Designing a nanobody against the antitoxin HipB

A helical leucine sits at the centre of this site on HipB, an antitoxin from Gammaproteobacteria, within reach of all three loops of the starting nanobody.

Target: MQITSAKMLANAVRDQRKAQKITQSDTAKLVGIKQTTVSAFENMPEGTKVDTLFKLLAALDLELHVQPRNSNTETQNSNQKWNEEW

Starting nanobody: QVQLVESGGGVVQAGGSLRLSCAASGSTFPIVQMAWYRQAPGNVRRLVAAINVVNGIINYEDSVRGRFTISRDNAENTVSLQMNSLKPEDTAIYYCNVRILNLEILRHVDSWGQGTQVTVSS

Every structure and change in binding here is a computed prediction, with nothing measured in the lab. Numbering is sequential along each chain. Each round makes substitutions in the reference, the best binder so far, and they are kept only if the variant improves on it.

Round 1. Problem: The binder's Val32 rests on the target's Leu30, and its Leu103 on the target's Val31. What do V32W and L103Q do? Solution: Predicted affinity is lower. The variant has no reliable pose, so contacts cannot explain the loss.

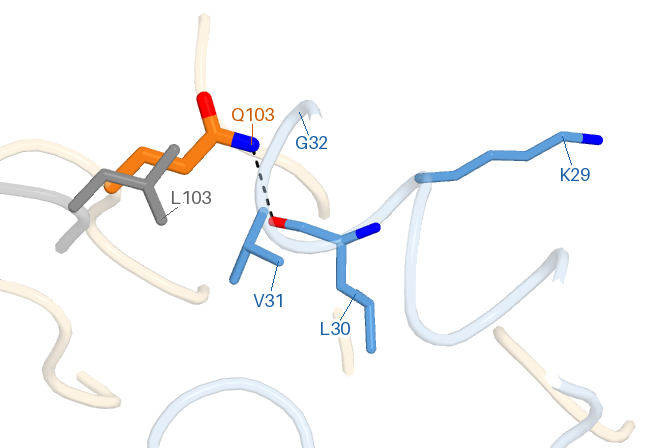
L103Q near the target's Leu30 and Val31, with the old side chain gray, the new one orange and target residues blue. In every panel, a dashed line is a polar contact in that particular model; a bond that most other predictions lack is treated as absent in the text.

Round 2. Problem: In CDR3, Leu101 touches the target's Leu30 and Ala58, while His108 meets its Asp61. How do L101F and H108V fare? Solution: The predicted loss is large, and the binder's placement is uncertain. A bulkier residue at 101, a shorter one at 108, or both could be responsible.

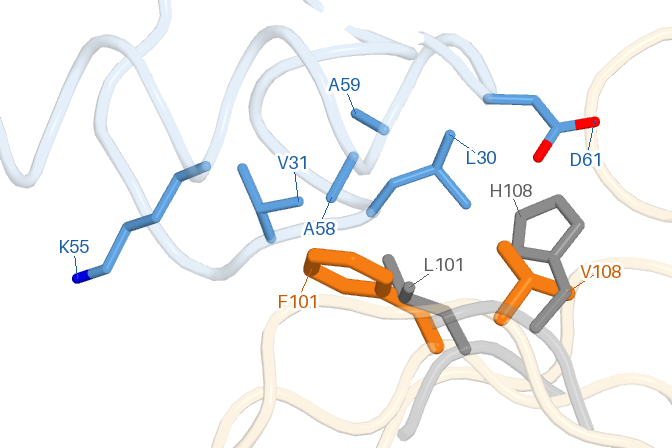
L101F and H108V beside the target's Leu30, Ala58 and Asp61.

Round 3. Problem: What if the same residues, lying against the target's Leu30, Ala58 and Asp61, receive L101I and H108Y? Solution: The variant is predicted to bind more tightly and becomes the reference. Ile101 keeps the leucine's partners, while Tyr108 adds packing and a backbone hydrogen bond at the target's Ala59. The binder's Asn55 also gains a bond to the target's Lys21 backbone and contact with Ile22. Tyrosine's longer reach may help, though neither substitution is tested alone.

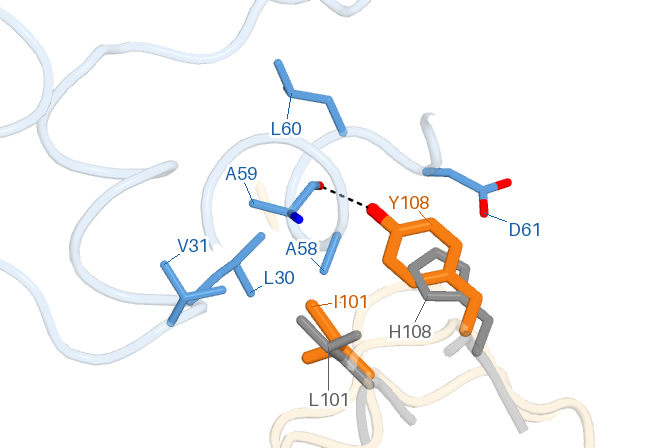
L101I and H108Y with the target's Leu30, Ala58, Ala59 and Asp61.

Round 4. Problem: Ile101 lies against the target's Leu30 and Ala58, and Leu103 against its Val31. What follows from I101F and L103F? Solution: Predicted affinity is much lower, and no dependable pose emerges. The rigid rings may fit poorly where branched aliphatic chains sat.

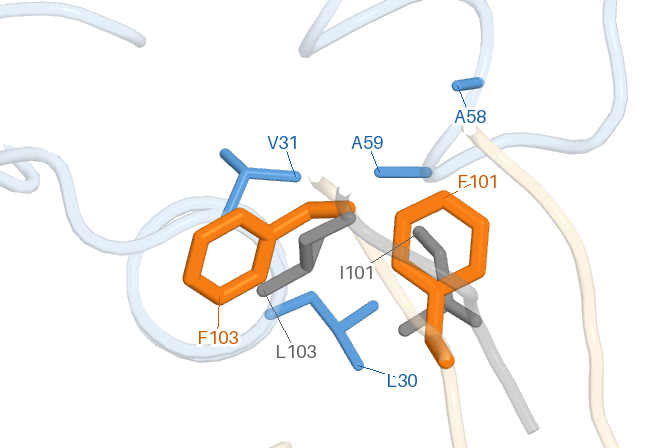
I101F and L103F near the target's Leu30, Val31 and Ala58.

Round 5. Problem: The binder's Val53 makes no lasting target contact, and Leu103 touches the target's Val31. What do V53A and L103Q bring? Solution: This is a predicted gain, and both enter the reference. Gln103 packs against the target's Leu30 and Val31 and hydrogen-bonds to the Leu30 backbone, while the binder's Val32 slips away from Leu30. An amide plausibly suits exposed backbone near a helix end. Still, Ala53 could act indirectly despite making no steady contact, and L103Q was part of a loss in round 1.

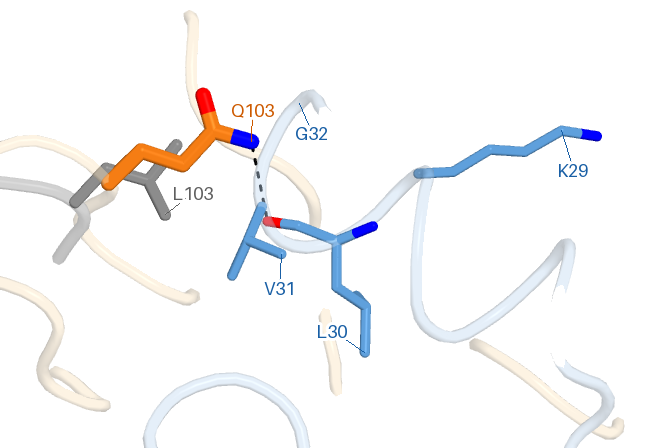
L103Q beside the target's Lys29, Leu30 and Val31.

Round 6. Problem: Val54 in CDR2 covers the target's Ile22, Asp26 and Leu30, and Ile101 spans its Leu30 and Ala58. How do V54I and I101L compare? Solution: The binder is predicted to bind more weakly. Ile54 keeps the same partners, but Leu101 loses the target's Leu30 and Gln103 loses its Val31. Different branching at 101 may loosen CDR3.

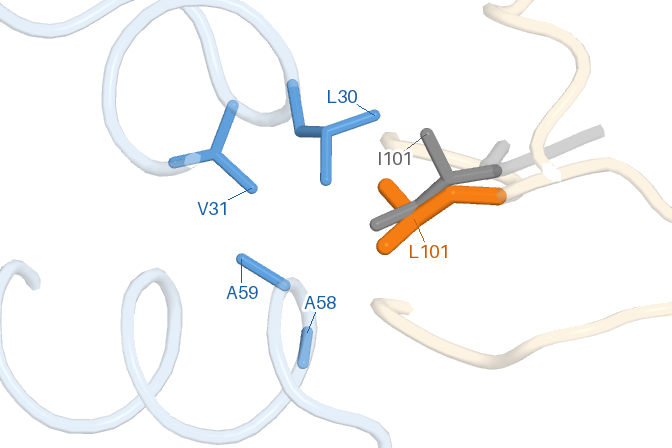
I101L among the target's Leu30, Val31 and Ala58.

Round 7. Problem: Gln103 and Tyr108 hydrogen-bond to the target's backbone at Leu30 and Ala59, respectively. What happens on reverting them with Q103L and Y108H? Solution: Predicted affinity falls sharply. Leu103 touches only the target's Val31, and His108 bonds to the backbone of Ala58 instead, still touching Asp61. The binder's Val32 regains the target's Leu30, but that apparently cannot replace the original hydrogen bonds.

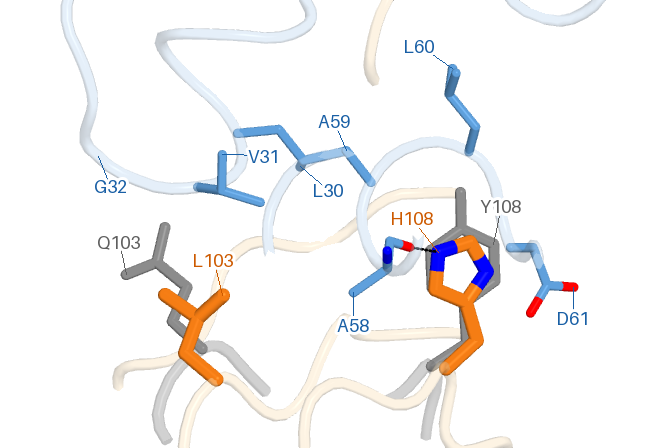
Q103L and Y108H with the target's Leu30, Val31, Ala58 and Ala59.

Round 8. Problem: Asn55 bonds to the target's backbone at Gln20 and Lys21 and touches Ile22, while Leu106 lies on its Phe54, Lys55 and Ala58. What do N55D and L106I do? Solution: A large predicted loss follows, without a trustworthy pose. Aspartate's side chain cannot donate a hydrogen bond to a backbone carbonyl, which may matter, but the reshaping at 106 could too.

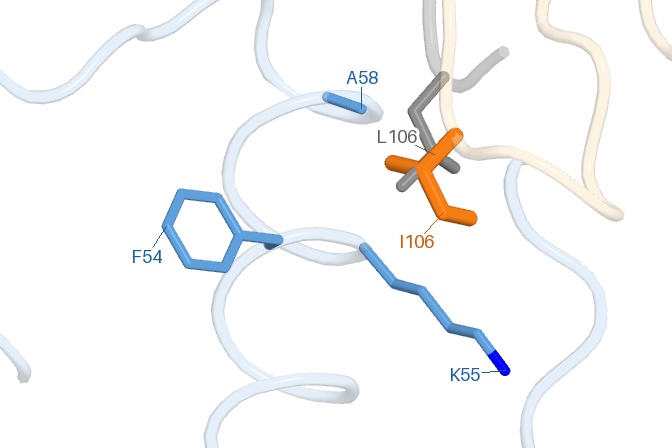
L106I beside the target's Phe54, Lys55 and Ala58.

Round 9. Problem: Ile101 contacts the target's Leu30 and Ala58, and Tyr108 its Ala59 backbone and Asp61. What comes of I101L with Y108H? Solution: The variant is predicted to bind far more weakly. Leu101 holds the same partners, whereas His108 touches the target's Asp61 without bonding to Ala59. That missing bond is the likeliest visible cause.

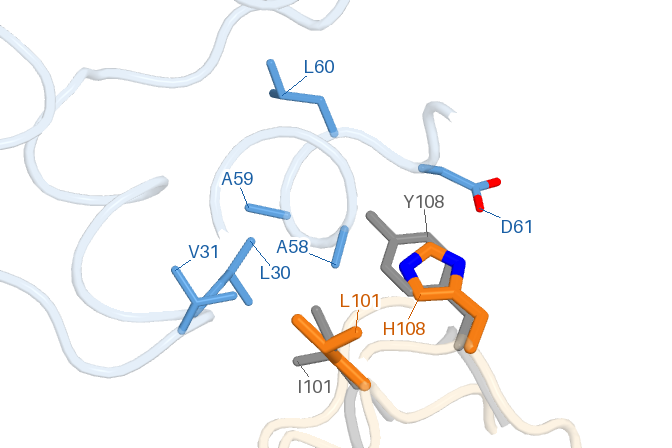
I101L and Y108H near the target's Leu30, Ala59 and Asp61.

Round 10. Problem: In CDR1, Val32 only grazes the target's Leu30, and Gln33 has no persistent contact. What do V32W and Q33T change? Solution: Predicted affinity is higher, making this the reference. Trp32 spreads across the target's Gln20, Ile22 and Leu30, while Thr33 stays out of steady contact. Tyr108 packs against the target's Ala59 again, although Val54, Asn55 and Leu106 lose its Leu30, Ile22 and Phe54, respectively. The indole probably covers surface that valine cannot reach. Given round 1, any benefit seems to depend on Thr33 or the other accumulated substitutions.

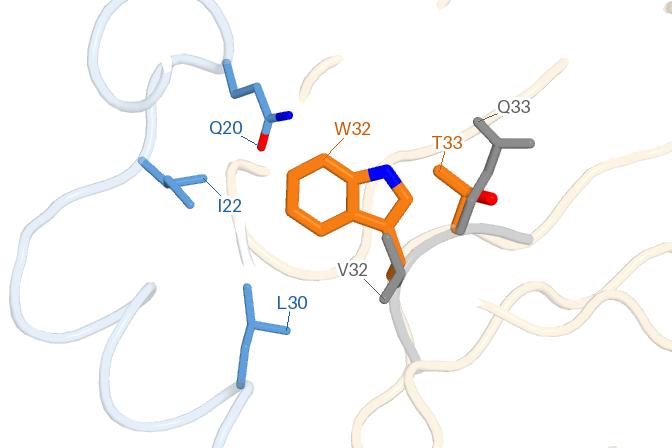
V32W and Q33T with the target's Gln20, Ile22 and Leu30.

Round 11. Problem: Asn55 bonds to the target's Gln20 backbone, and Tyr108 to its Ala59 backbone. What is the effect of N55I and Y108F? Solution: The predicted loss is steep. Ile55 touches the target's Ile22 and Phe108 still meets its Ala59 and Asp61, but both hydrogen bonds vanish. The binder's Trp32, Val54 and Ile57 also shed contacts. Nonpolar packing seems a poor replacement for these polar links.

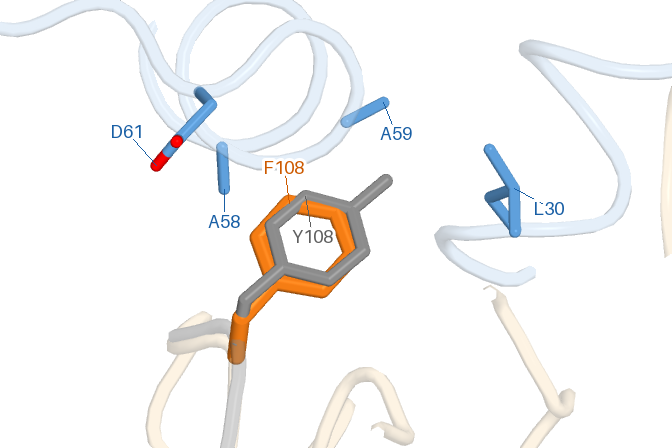
Y108F beside the target's Ala58, Ala59 and Asp61.

Round 12. Problem: Ile101 sits on the target's Leu30 and Ala58, and Leu106 on its Lys55 and Ala58. How do I101F and L106E fare? Solution: Predicted affinity drops a long way. Phe101 additionally reaches the target's Ala59, but Gln103 loses its Leu30 and Tyr108 its Asp61. Glu106 keeps the target's Lys55, leaves Ala58 and comes near the like-charged Asp51. Repulsion and displacement by the ring may both contribute.

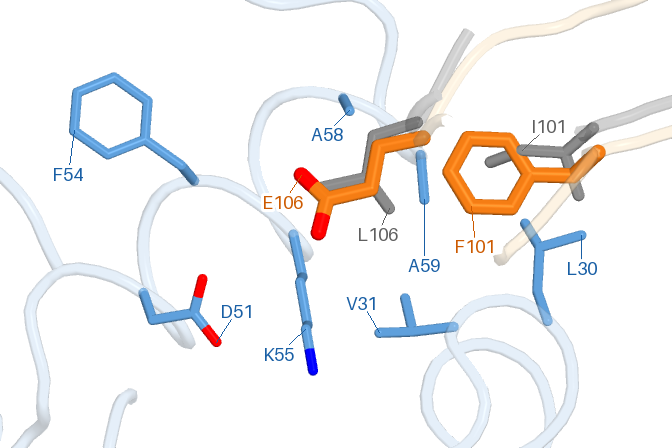
I101F and L106E with the target's Leu30, Asp51, Lys55 and Ala58.

Round 13. Problem: With Asn55 bonded to the target's Gln20 backbone and Leu106 against its Lys55 and Ala58, what do N55E and L106I do? Solution: Much weaker binding is predicted, and the pose is unresolved. As in round 8, an acid at 55 accompanies isoleucine at 106, so their effects cannot be separated.

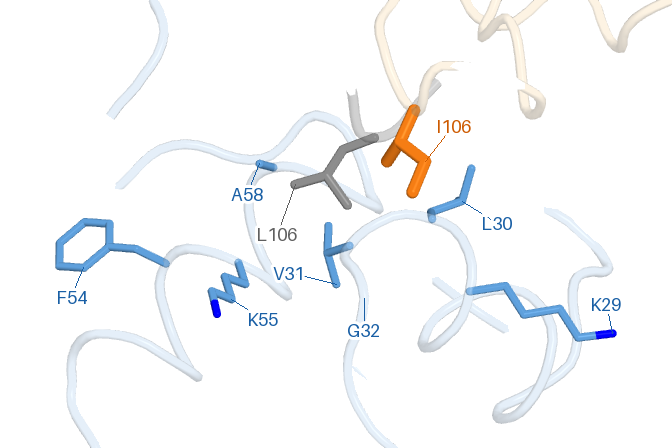
L106I near the target's Phe54, Lys55 and Ala58.

Round 14. Problem: Gln103 bonds to the target's backbone at Lys29 and Leu30, and Leu106 touches its Lys55 and Ala58. What about Q103F with L106I? Solution: The result is a heavy predicted loss with no credible pose. Phenylalanine cannot supply the amide's hydrogen bonds, and the recurrence of Ile106 makes it suspect too.

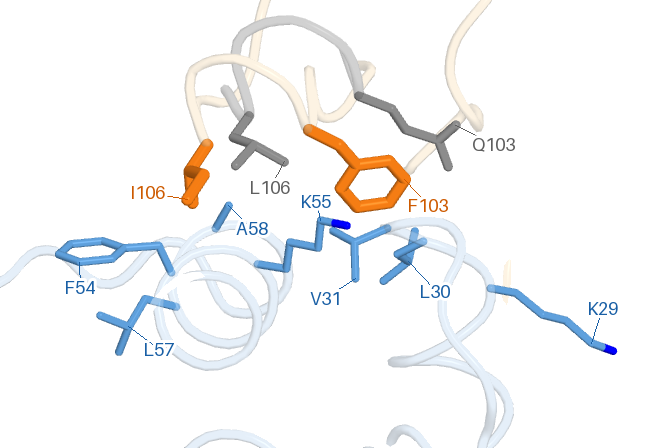
Q103F and L106I, laid onto the reference's pose, near the target's Lys29, Leu30, Lys55 and Ala58.

Round 15. Problem: Asn55 holds the target's Gln20 backbone, and Ile101 its Leu30 and Ala58. How do N55M and I101F turn out? Solution: Predicted affinity is far lower, with the binder's position left in doubt. Methionine lacks a side-chain hydrogen-bond donor, and Phe101 again accompanies a large loss, so either could be the cause.

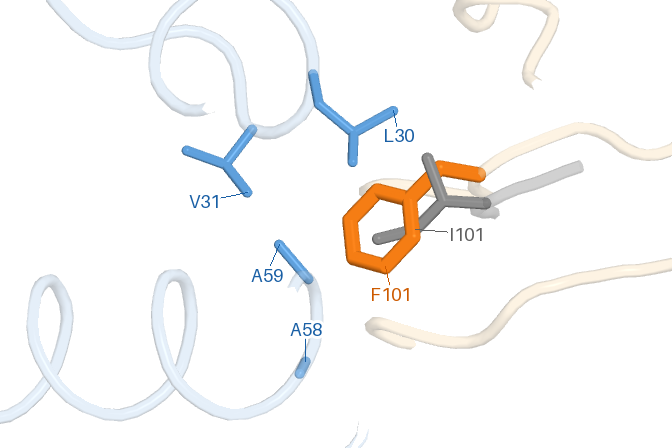
I101F beside the target's Leu30, Ala58 and Ala59.

Round 16. Problem: Trp32 covers the target's Gln20, Ile22 and Leu30, while Ile101 bridges its Leu30 and Ala58. What results from W32Y and I101V? Solution: The variant is predicted to bind much more weakly. Tyr32 hydrogen-bonds to the target's Gln20 and keeps Leu30 but loses Ile22, and Val101 no longer reaches Ala58. Asn55 regains its bond to the target's Lys21 backbone and Leu106 its contact with Phe54, yet the reduced nonpolar coverage probably outweighs these.

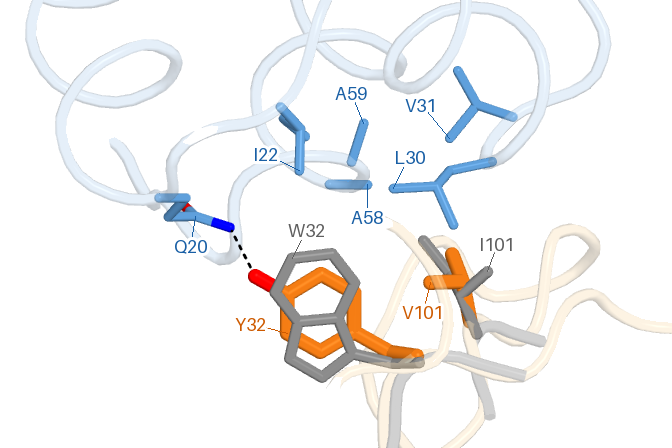
W32Y and I101V with the target's Gln20, Ile22, Leu30 and Ala58.

Round 17. Problem: Val54 touches the target's Ile22 and Asp26, and Asn55 bonds to its Gln20 backbone. What do V54I and N55H do? Solution: Predicted affinity is lower. Ile54 adds the target's Leu30, and His55 preserves the backbone bond while touching Lys21. These contacts do not account for the loss.

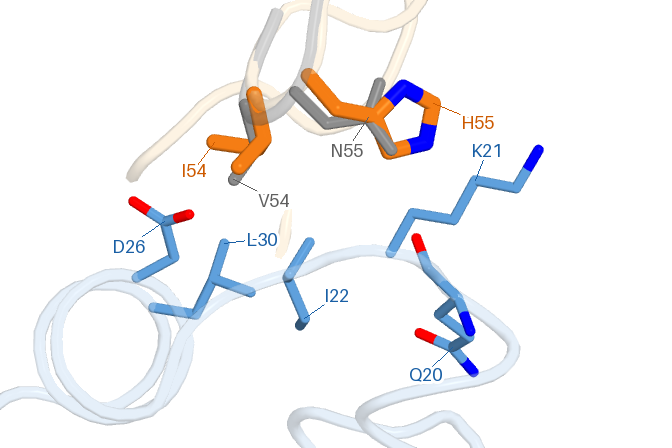
V54I and N55H near the target's Gln20, Lys21, Ile22 and Leu30.

The best design is that of round 10, carrying V32W, Q33T, V53A, L101I, L103Q and H108Y. Its modelled interface is confident, and its predicted affinity is far higher than the starting nanobody's.

Final nanobody: QVQLVESGGGVVQAGGSLRLSCAASGSTFPIWTMAWYRQAPGNVRRLVAAINAVNGIINYEDSVRGRFTISRDNAENTVSLQMNSLKPEDTAIYYCNVRIINQEILRYVDSWGQGTQVTVSS

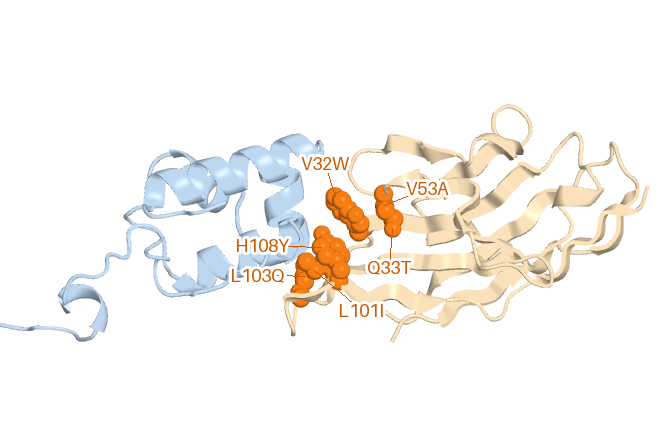
The whole final complex, with the target pale blue, the binder pale orange and side chains that differ from the start as orange spheres.

The predictions favor nonpolar coverage of the target's Ile22, Leu30 and Ala58. In the binder, that means Pro30, a broad tryptophan at 32, a compact valine at 54, isoleucine at 101 and leucine at 106. Around this patch they favor side chains that hydrogen-bond to the target's backbone: Asn55 to Gln20, Gln103 to Lys29 and Leu30, and Tyr108 to Ala59. At the edges, the binder's Ile57 rests on the target's Lys21, and its Arg99 forms a salt bridge with the target's Asp61.

The predictions disfavor phenylalanine at binder positions 101 and 103, smaller residues at 32 and 101, acidic or nonpolar residues at 55, isoleucine or glutamate at 106, and loss of the hydroxyl at 108. Because substitutions always come in pairs here, each of these preferences is an inference from combined changes.